# Side-chain swaps at a nanobody interface with an AtuA-like protein

A surface that mixes charged, aromatic and aliphatic side chains poses two problems for a binder: it must cover the nonpolar groups, and it must offer partners to the polar groups that lose water in the process. The site examined here, on a bacterial AtuA-like ferredoxin-fold domain-containing protein, was such a surface.

Target sequence: MKLWEIAHSRTGDKGNISNVSLIAYDAKDFEMLKEKVTPERVKEHFKGMVHGDVVRYELPNIHALNFVMYAALGGGVTRSLSVDMHGKGLSSYLLDMEI

Starting nanobody sequence: DVQLVESGGGLVQAGGSLRLSCAASGFTVYDYDMYWGRQAPGKGREWVSGIGSGSSRTAYASSVKGRFTISRDNAKNTLYLQMNNLKPEDTALYYCVKDADEFDVISTDADDSYYWGQGTQVTVSS

Modelled complex:
């Protein structure tokens, strides 16, 4: 199943650090997201774009995870191409992950 | 300059239908992930449905799947929620929600990461 079927995502950046969030539509799916979408899996999914750590923060009040990615080239894959992608490349890319 | 104006709410009998509209200004609806959220009396906010930027991908909370349909009209810059087979538990203030700008600070979970409209009330009587 693809993440976009059960969650939505948003993106932000600051300098060479990017964040991408993953927000469950249903509270019951939040535990599955925590189990399946690990920092290690996210770093592998963004392989070639993230050179530093991926840190996961949990936001249980909105059933969300926030992934902060350090040392992303050009502020992440979509920052270098933000004109073409309208800043939505990281979130769309995360949401294509199969779980 | 982002504005979201919801309309189409009202009082309806259980089993009935309503169509909510969200007139958007200050941005192009097609370019952003858009959502409907709701808040029932005495409860927290919950996500209802979403539609992906630049795509036809749609998703629904399990409580509304098969009954509600999210859509948009890009010519009118308007988001819709068609609600069929309404139930008393659907009674809530319904919000149009725009995904926030990508300039959000790192590791923030603040509500200013989304733009929420004023809401339109839907009341479903038994």
């Amino acid at each position: 199943m693809k993440l976009w079927e059960i969650a939505h995502s948003r993106t932000g950046d600051k300098g060479n650090i990017s964040n991408v969030s993953l927000i469950a539509y249903d509270a019951k799916d939040f535990e599955m997201l925590k189990e399946k979408v690990t920092p290690e899996r996210v770093k592998e999914h963004f392989k070639g774009m993230v050179h530093g750590d991926v840190v996961r923060y949990e936001l249980p009040n909105i059933h969300a995870l926030n992934f902060v990615m350090y040392a992303a080239l050009g502020g992440g894959v979509t920052r270098s191409l933000s004109v073409d992608m309208h800043g939505k490349g990281l979130s769309s890319y995360l949401l294509d992950m199969e779980i | 300059d982002v504005q979201l104006v919801e309309s189409g709410g009202g009082l309806v009998q259980a089993g009935g239908s309503l169509r909510l509209s969200c007139a958007a200004s200050g941005f192009t609806v097609y370019d952003y992930d858009m959502y409907w959220g709701r808040q029932a009396p005495g409860k927290g906010r919950e996500w209802v449905s979403g539609i992906g930027s630049g795509s036809s991908r749609t998703a629904y909370a399990s409580s509304v799947k098969g009954r509600f349909t999210i859509s948009r009209d890009n010519a009118k810059n308007t988001l819709y929620l068609q609600m069929n087979n309404l139930k008393p538990e659907d009674t809530a203030l319904y919000y149009c929600v725009k995904d926030a700008d990508e300039f959000d600070v790192i590791s923030t979970d603040a509500d200013d990461s989304y733009y929420w409209g004023q809401g339109t009330q839907v009341t479903v009587s038994s």

All structures and effects were computed rather than measured, with each effect obtained by comparing predicted interfaces. Residues were numbered sequentially along each chain, without an antibody numbering scheme.

In the starting model, nanobody Y35 (CDR1) and W47 (framework) lay against target H8 and Y25, and A59 (CDR2) also met Y25. Nanobody R57 reached the target's helices, framework S62 hydrogen-bonded to target D26, and CDR3 residues D99 and Y114 met target R10. This design served as the first baseline, the running best from which each mutant was made.

## CDR2 and CDR3 beside the target's helices and strands

The T58F/V105G/S107Y mutant was predicted to leave the stability of the complex about unchanged and was not retained. Nanobody T58 (CDR2), V105 and S107 (CDR3) had only grazed target W4, N19 and N66, respectively. Such marginal contacts may have contributed little, although the replacements could not be placed reliably.

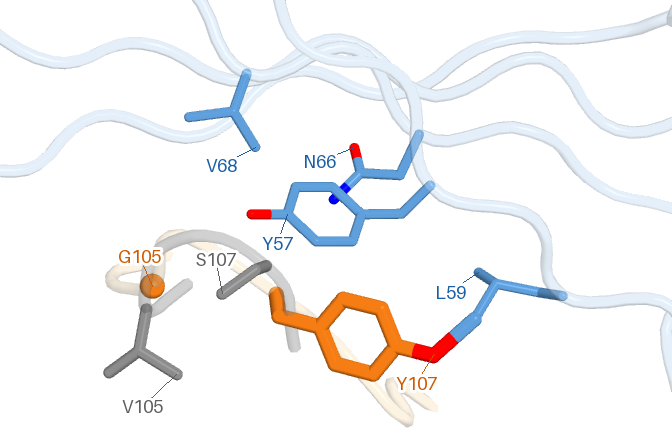
S107Y and V105G near target Y57, L59, N66 and V68, with old side chains in gray, new ones in orange and target residues in blue. Here and below, any dashes link polar atoms that lie close in one sampled model; the discussion ignores those that don't recur across predictions.

R57W/S107Q was predicted to destabilize the complex. Nanobody R57 had rested against target W4 and formed a salt bridge with D96, both helical residues, whereas S107 made little contact. Tryptophan cannot supply that charge pair, which suggested a cause, but the mutant's pose was uncertain and neither swap was tested alone.

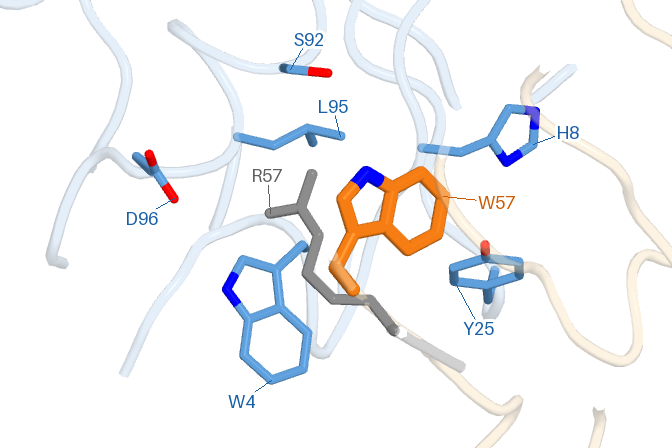
R57W with target W4, S92, L95 and D96.

## The loops around target H8, S9 and R10

Destabilization was also predicted for D33R/S53G/D104G. Nanobody D33 (CDR1) had brushed target S9, D104 (CDR3) had brushed target N19, and S53 (CDR2) had no regular partner. These sparse contacts did not explain the loss, and no reliable pose emerged. The added positive charge may have been unfavorable near target R10 and K88.

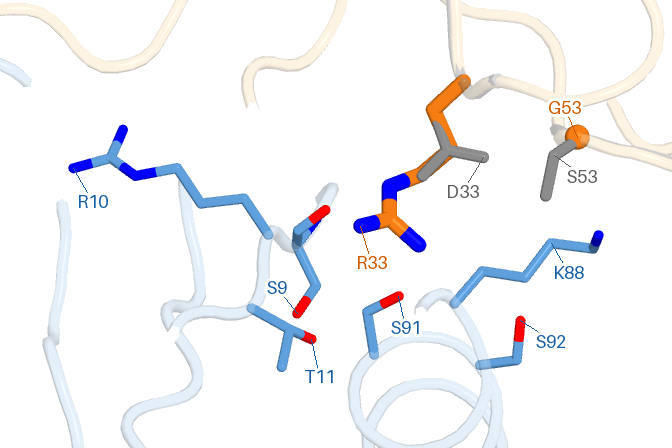
D33R and S53G overlaid on the baseline pose, with target S9, R10 and K88.

The D31N/S53G/Y114R swaps were predicted to destabilize the complex. Of the original residues, only Y114 was well engaged, lying against target H8 and R10 and hydrogen-bonding to the latter. Arginine there would remove the ring and bring like charges together. That explanation remained an inference, since the new geometry was unresolved.

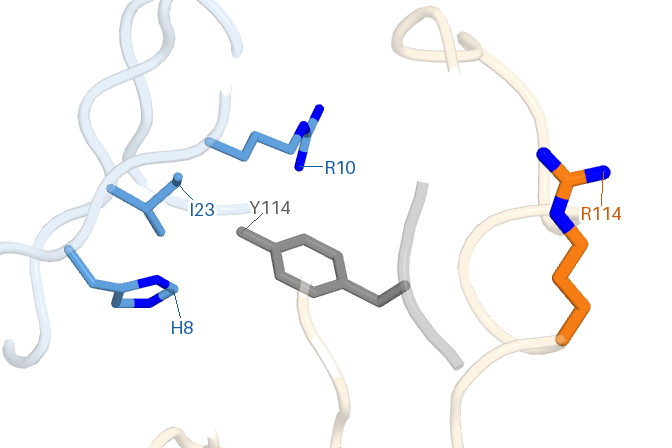
Y114R overlaid on the baseline pose, with target H8, R10 and I23.

D99K/D109Y, both in CDR3, gave a complex predicted to be less stable. Nanobody D99 had sat against target R10, while D109 lacked a persistent contact. The mutant could not be positioned with confidence, but replacing an acid with lysine beside an arginine plausibly introduced repulsion.

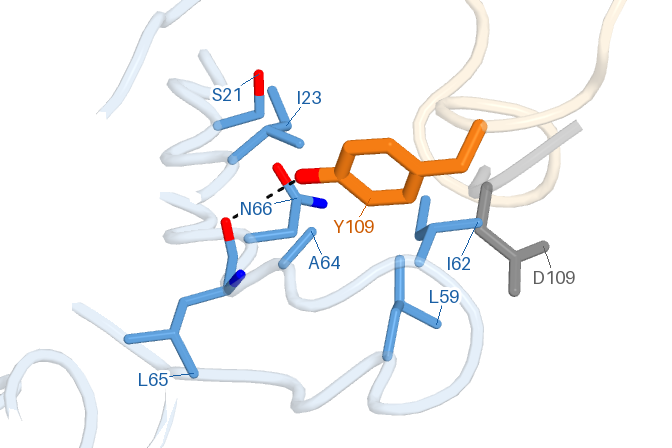
D109Y with target I23, L59, I62 and N66.

## CDR3 and neighboring loops across the target's strands

D31E/I106Y had no appreciable effect on predicted stability, and the baseline stood. In CDR1, E31 lost the light contact that D31 had made with target H86. Nanobody Y106 skimmed target I17 and Y70, where I106 had held no partner, and V105 gained a backbone hydrogen bond to target N66. These additions brought no net benefit.

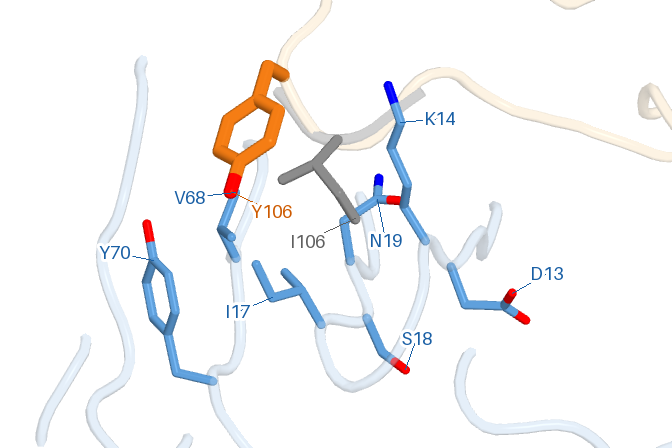
I106Y with target I17, N19, V68 and Y70.

D99E/I106G was predicted neither to stabilize nor to destabilize the complex and was set aside. The longer acid at nanobody position 99 exchanged packing against target R10 for a salt bridge with K88, and nanobody F103 gained contact with target T11. Position 106 remained unengaged. The gains may simply have offset the loss.

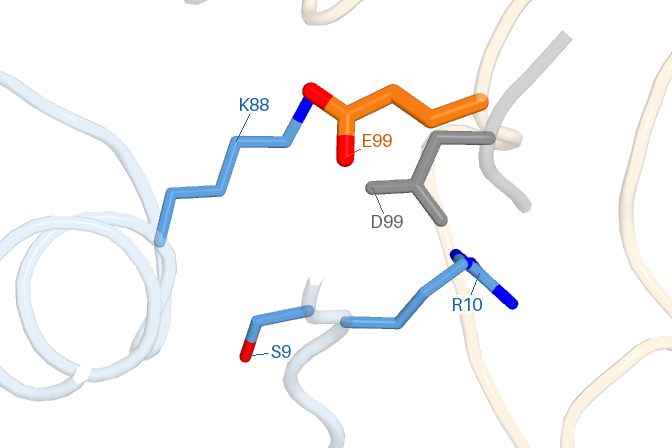
D99E with target S9, R10 and K88.

For G50S/V105R, the prediction was a destabilized complex. Nanobody G50 (CDR2) had been just in reach of target Y25, and V105 of target N19. Serine might have crowded the aromatic cluster around Y25, or arginine might have fitted poorly in CDR3. Without a dependable pose, the cause stayed open.

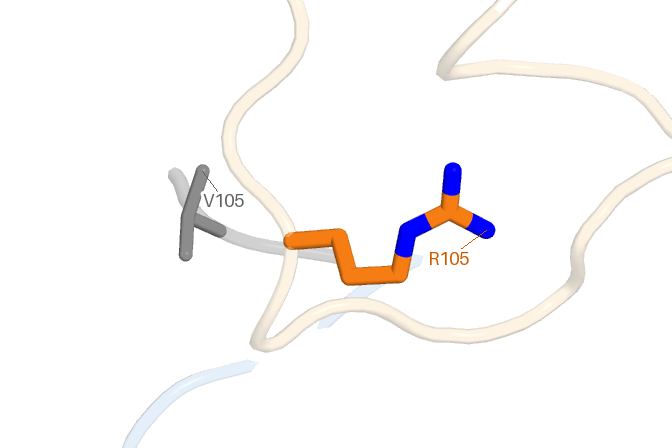
V105R overlaid on the baseline pose.

D31Q/D104F/I106V left predicted stability about level and was not kept. Nanobody Q31 lost the slight contact with target H86. F104 grazed target G12 and D13 as well as N19, and V106 came within reach of target N66 and V68. These hydrophobic groups probably buried too little surface to matter.

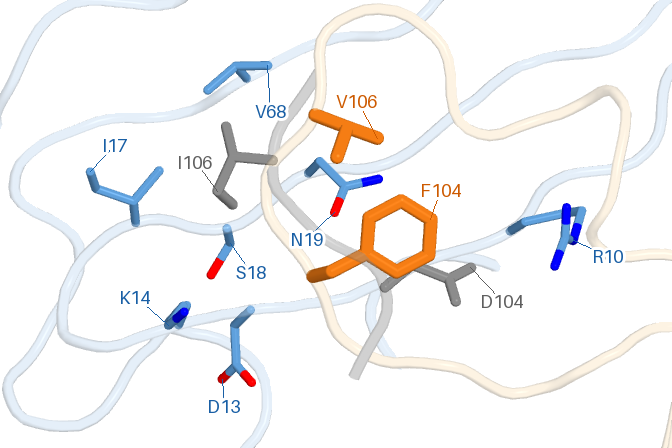
D104F and I106V with target D13, N19 and V68.

## The aromatic contacts at target H8, Y25 and W4

D33H/G50I/Y114Q was predicted to destabilize the complex. Glutamine removed the nanobody ring that had covered target H8 and R10, isoleucine added bulk beside target Y25, and histidine replaced the acid near target S9. Any of these could have contributed, and the resulting contacts could not be assigned.

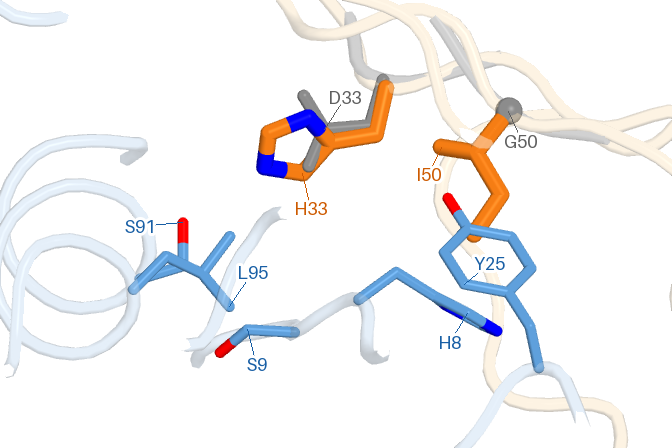
D33H and G50I overlaid on the baseline pose, with target H8, S9 and Y25.

The CDR3 mutant D99L/T108R/Y114P likewise lowered predicted stability. T108 had been unengaged, but D99 and Y114 were the nanobody's main partners for target R10. No trustworthy pose was obtained. Losing both the acid and the aromatic ring was a likely cost, and proline may also have distorted the loop.

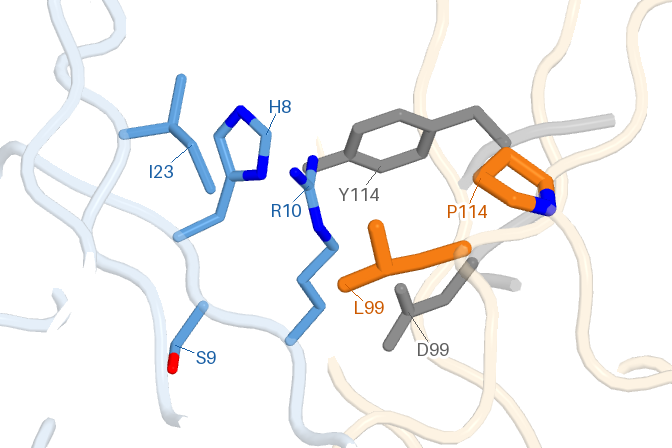
Y114P and D99L overlaid on the baseline pose, with target H8, S9, R10 and I23.

With R57H/T58W/I106N, the complex was again predicted to be destabilized. Histidine, short and mostly neutral, would be unlikely to preserve the salt bridge from nanobody R57 to target D96, while W58 added bulk near target W4. The geometry was uncertain, but both mutants lacking R57 had fared worse, consistent with a role for its charge and reach.

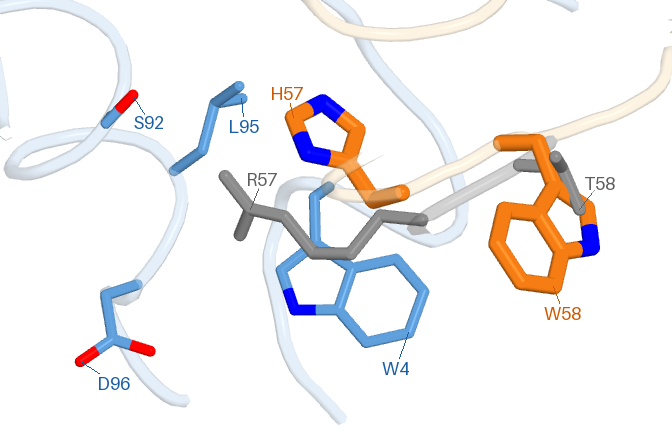
R57H and T58W with target W4, S92, L95 and D96.

## CDR3 between target R10 and the Y57–I62 patch

T108L/S113G was predicted to stabilize the complex and became the baseline. Whereas nanobody T108 had no lasting contact, L108 packed against target Y57, a suitable aromatic partner for an aliphatic side chain. G113, like the serine before it, only grazed target R10.

Elsewhere, nanobody W47 gained a hydrogen bond to target H8, and D112 a backbone hydrogen bond to target R10. Against these gains, D99 loosened its contact with R10 and E102 approached the like-charged target D13. Leucine burial was a plausible benefit, though glycine may also have helped the loop adjust.

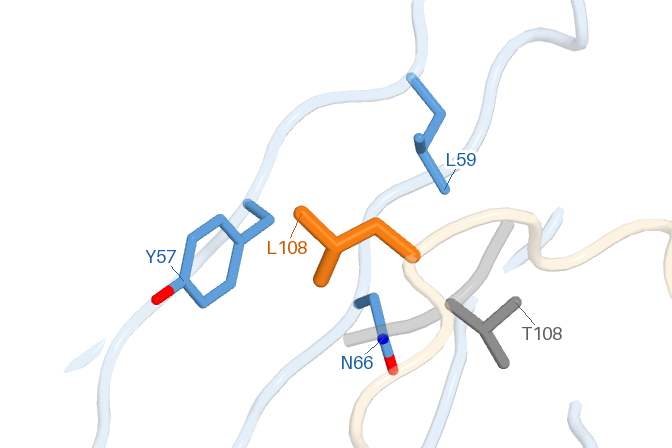
T108L with target Y57, L59 and N66.

On this baseline, D31W/T58Y/A100D was predicted to destabilize the complex. Nanobody D31 had no consistent partner, T58 lightly met target W4, and A100 (CDR3) lightly met target R10. These contacts offered no clear explanation, and the mutant's placement was unreliable. An extra acid near R10 was not enough to make the combination favorable.

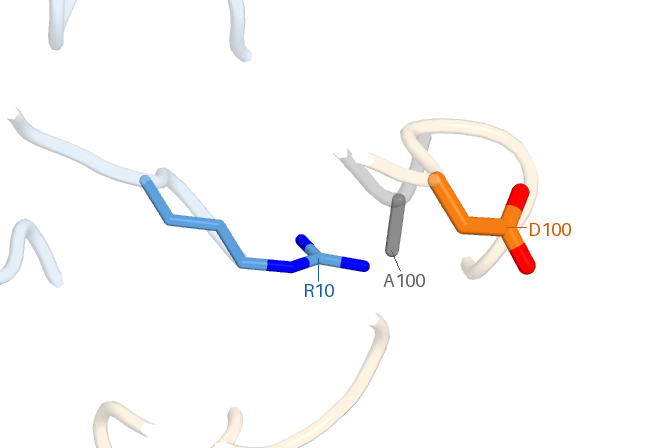
A100D with target R10.

T58P/E102D/D112G was predicted to destabilize the complex strongly. Nanobody T58 had bordered target W4, E102 had lain near target D13, and D112 had made a backbone hydrogen bond to target R10. No firm pose was found. Proline might have strained the backbone next to R57, while the shorter acid and the glycine might have reshaped CDR3.

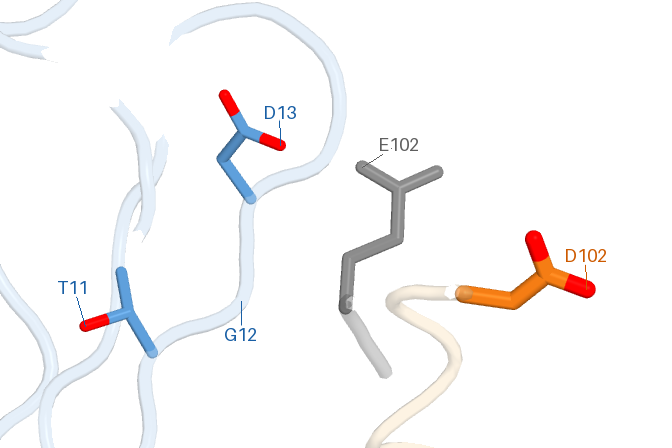
E102D overlaid on the baseline pose, with target T11, G12 and D13.

D99E/A100T/D109L was predicted to stabilize the complex, and all three swaps were carried forward. The pose shifted, and light contacts became substantial ones. Nanobody E99 packed against target R10 and formed a salt bridge with it, while T100 hydrogen-bonded to the same residue, including through the backbone. L109 settled on target L59, replacing an acid that had skirted the nonpolar I62.

Nanobody L108 also gained packing against target I23 and I62, and V105 against target N66. The close approach of E102 to target D13 disappeared, as did the backbone bond from D112 to R10. Because D99E had earlier appeared in a neutral mutant, any benefit from it probably depended on the surrounding swaps.

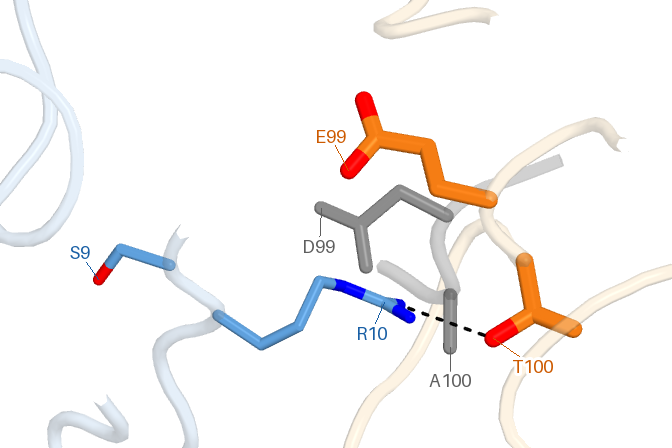
D99E and A100T with target S9 and R10.

## CDR2 and the margins of the interface

T58P/E102D produced a large predicted destabilization of the complex. Nanobody P58 still grazed target W4, but its neighbor A59 lost packing against target E5. D102 formed a backbone hydrogen bond to target R10, which E102 had only brushed, and F103 gained packing against target N19. These modest changes hardly accounted for the size of the effect. The pair was thus unfavorable even without D112G, although its two swaps were never separated.

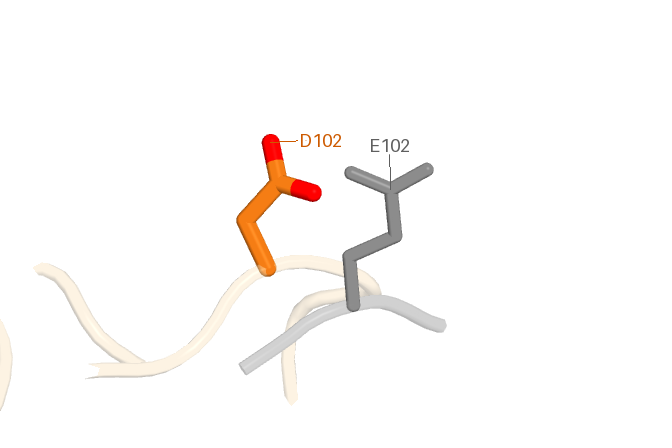
E102D in the nanobody's CDR3.

G52N/S56D/D112K was predicted to stabilize the complex and was adopted. None of these positions, two in CDR2 and one in CDR3, held a steady target contact before or after. The one gain was a hydrogen bond from nanobody S62 to target K28. The benefit was presumably indirect, perhaps arising from loop shape or charge distribution.

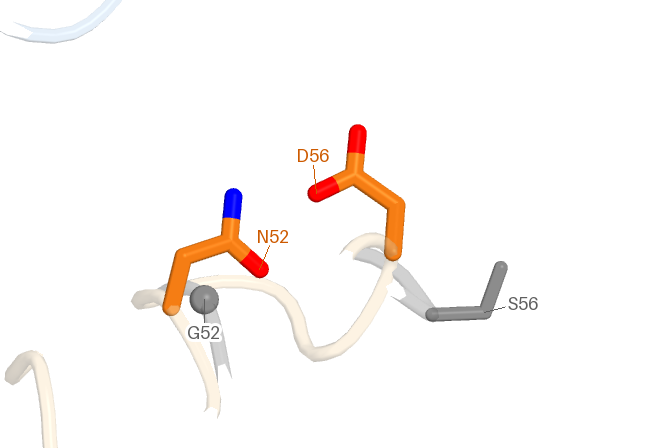
G52N and S56D in the nanobody's CDR2.

## The interface as a whole

The best design carried G52N/S56D/D99E/A100T/T108L/D109L/D112K/S113G. Its complex was predicted to be far more stable than the starting one, and its interface was modelled with moderate confidence.

Final nanobody sequence: DVQLVESGGGLVQAGGSLRLSCAASGFTVYDYDMYWGRQAPGKGREWVSGINSGSDRTAYASSVKGRFTISRDNAKNTLYLQMNNLKPEDTALYYCVKETDEFDVISLLADKGYYWGQGTQVTVSS

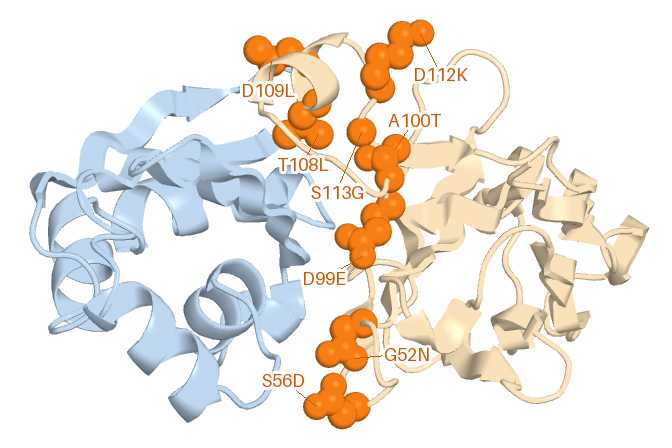
The final complex, with the target in pale blue, the nanobody in pale orange and side chains that differ from the start as orange spheres.

The predictions favored a nanobody that kept aromatic side chains at Y35, W47 and Y114 around target H8, with Y35, W47 and the small A59 covering target Y25. A long cation at position 57 paired with target D96 and lay against W4, despite its final proximity to target K88. The hydroxyl-bearing S62 bonded to target D26 and K28. Positions 35, 47, 59 and 62 were never varied, so their roles rested on modelled contacts alone.

In CDR3, the predictions favored surrounding target R10 with an acid at 99, a hydrogen-bonding threonine at 100, rings at 103 and 114, and a backbone bond from G113. They also favored leucines at 108 and 109 against the nonpolar target residues I23, L59 and I62, with V105 against target N66.

Disfavored combinations included those that replaced R57 or Y114, put positive charge near target R10, enlarged G50, or joined T58P with E102D. Hydrophobic groups that merely skimmed the surface brought no predicted gain. Since every mutant carried several swaps, these preferences applied more securely to combinations than to single residues.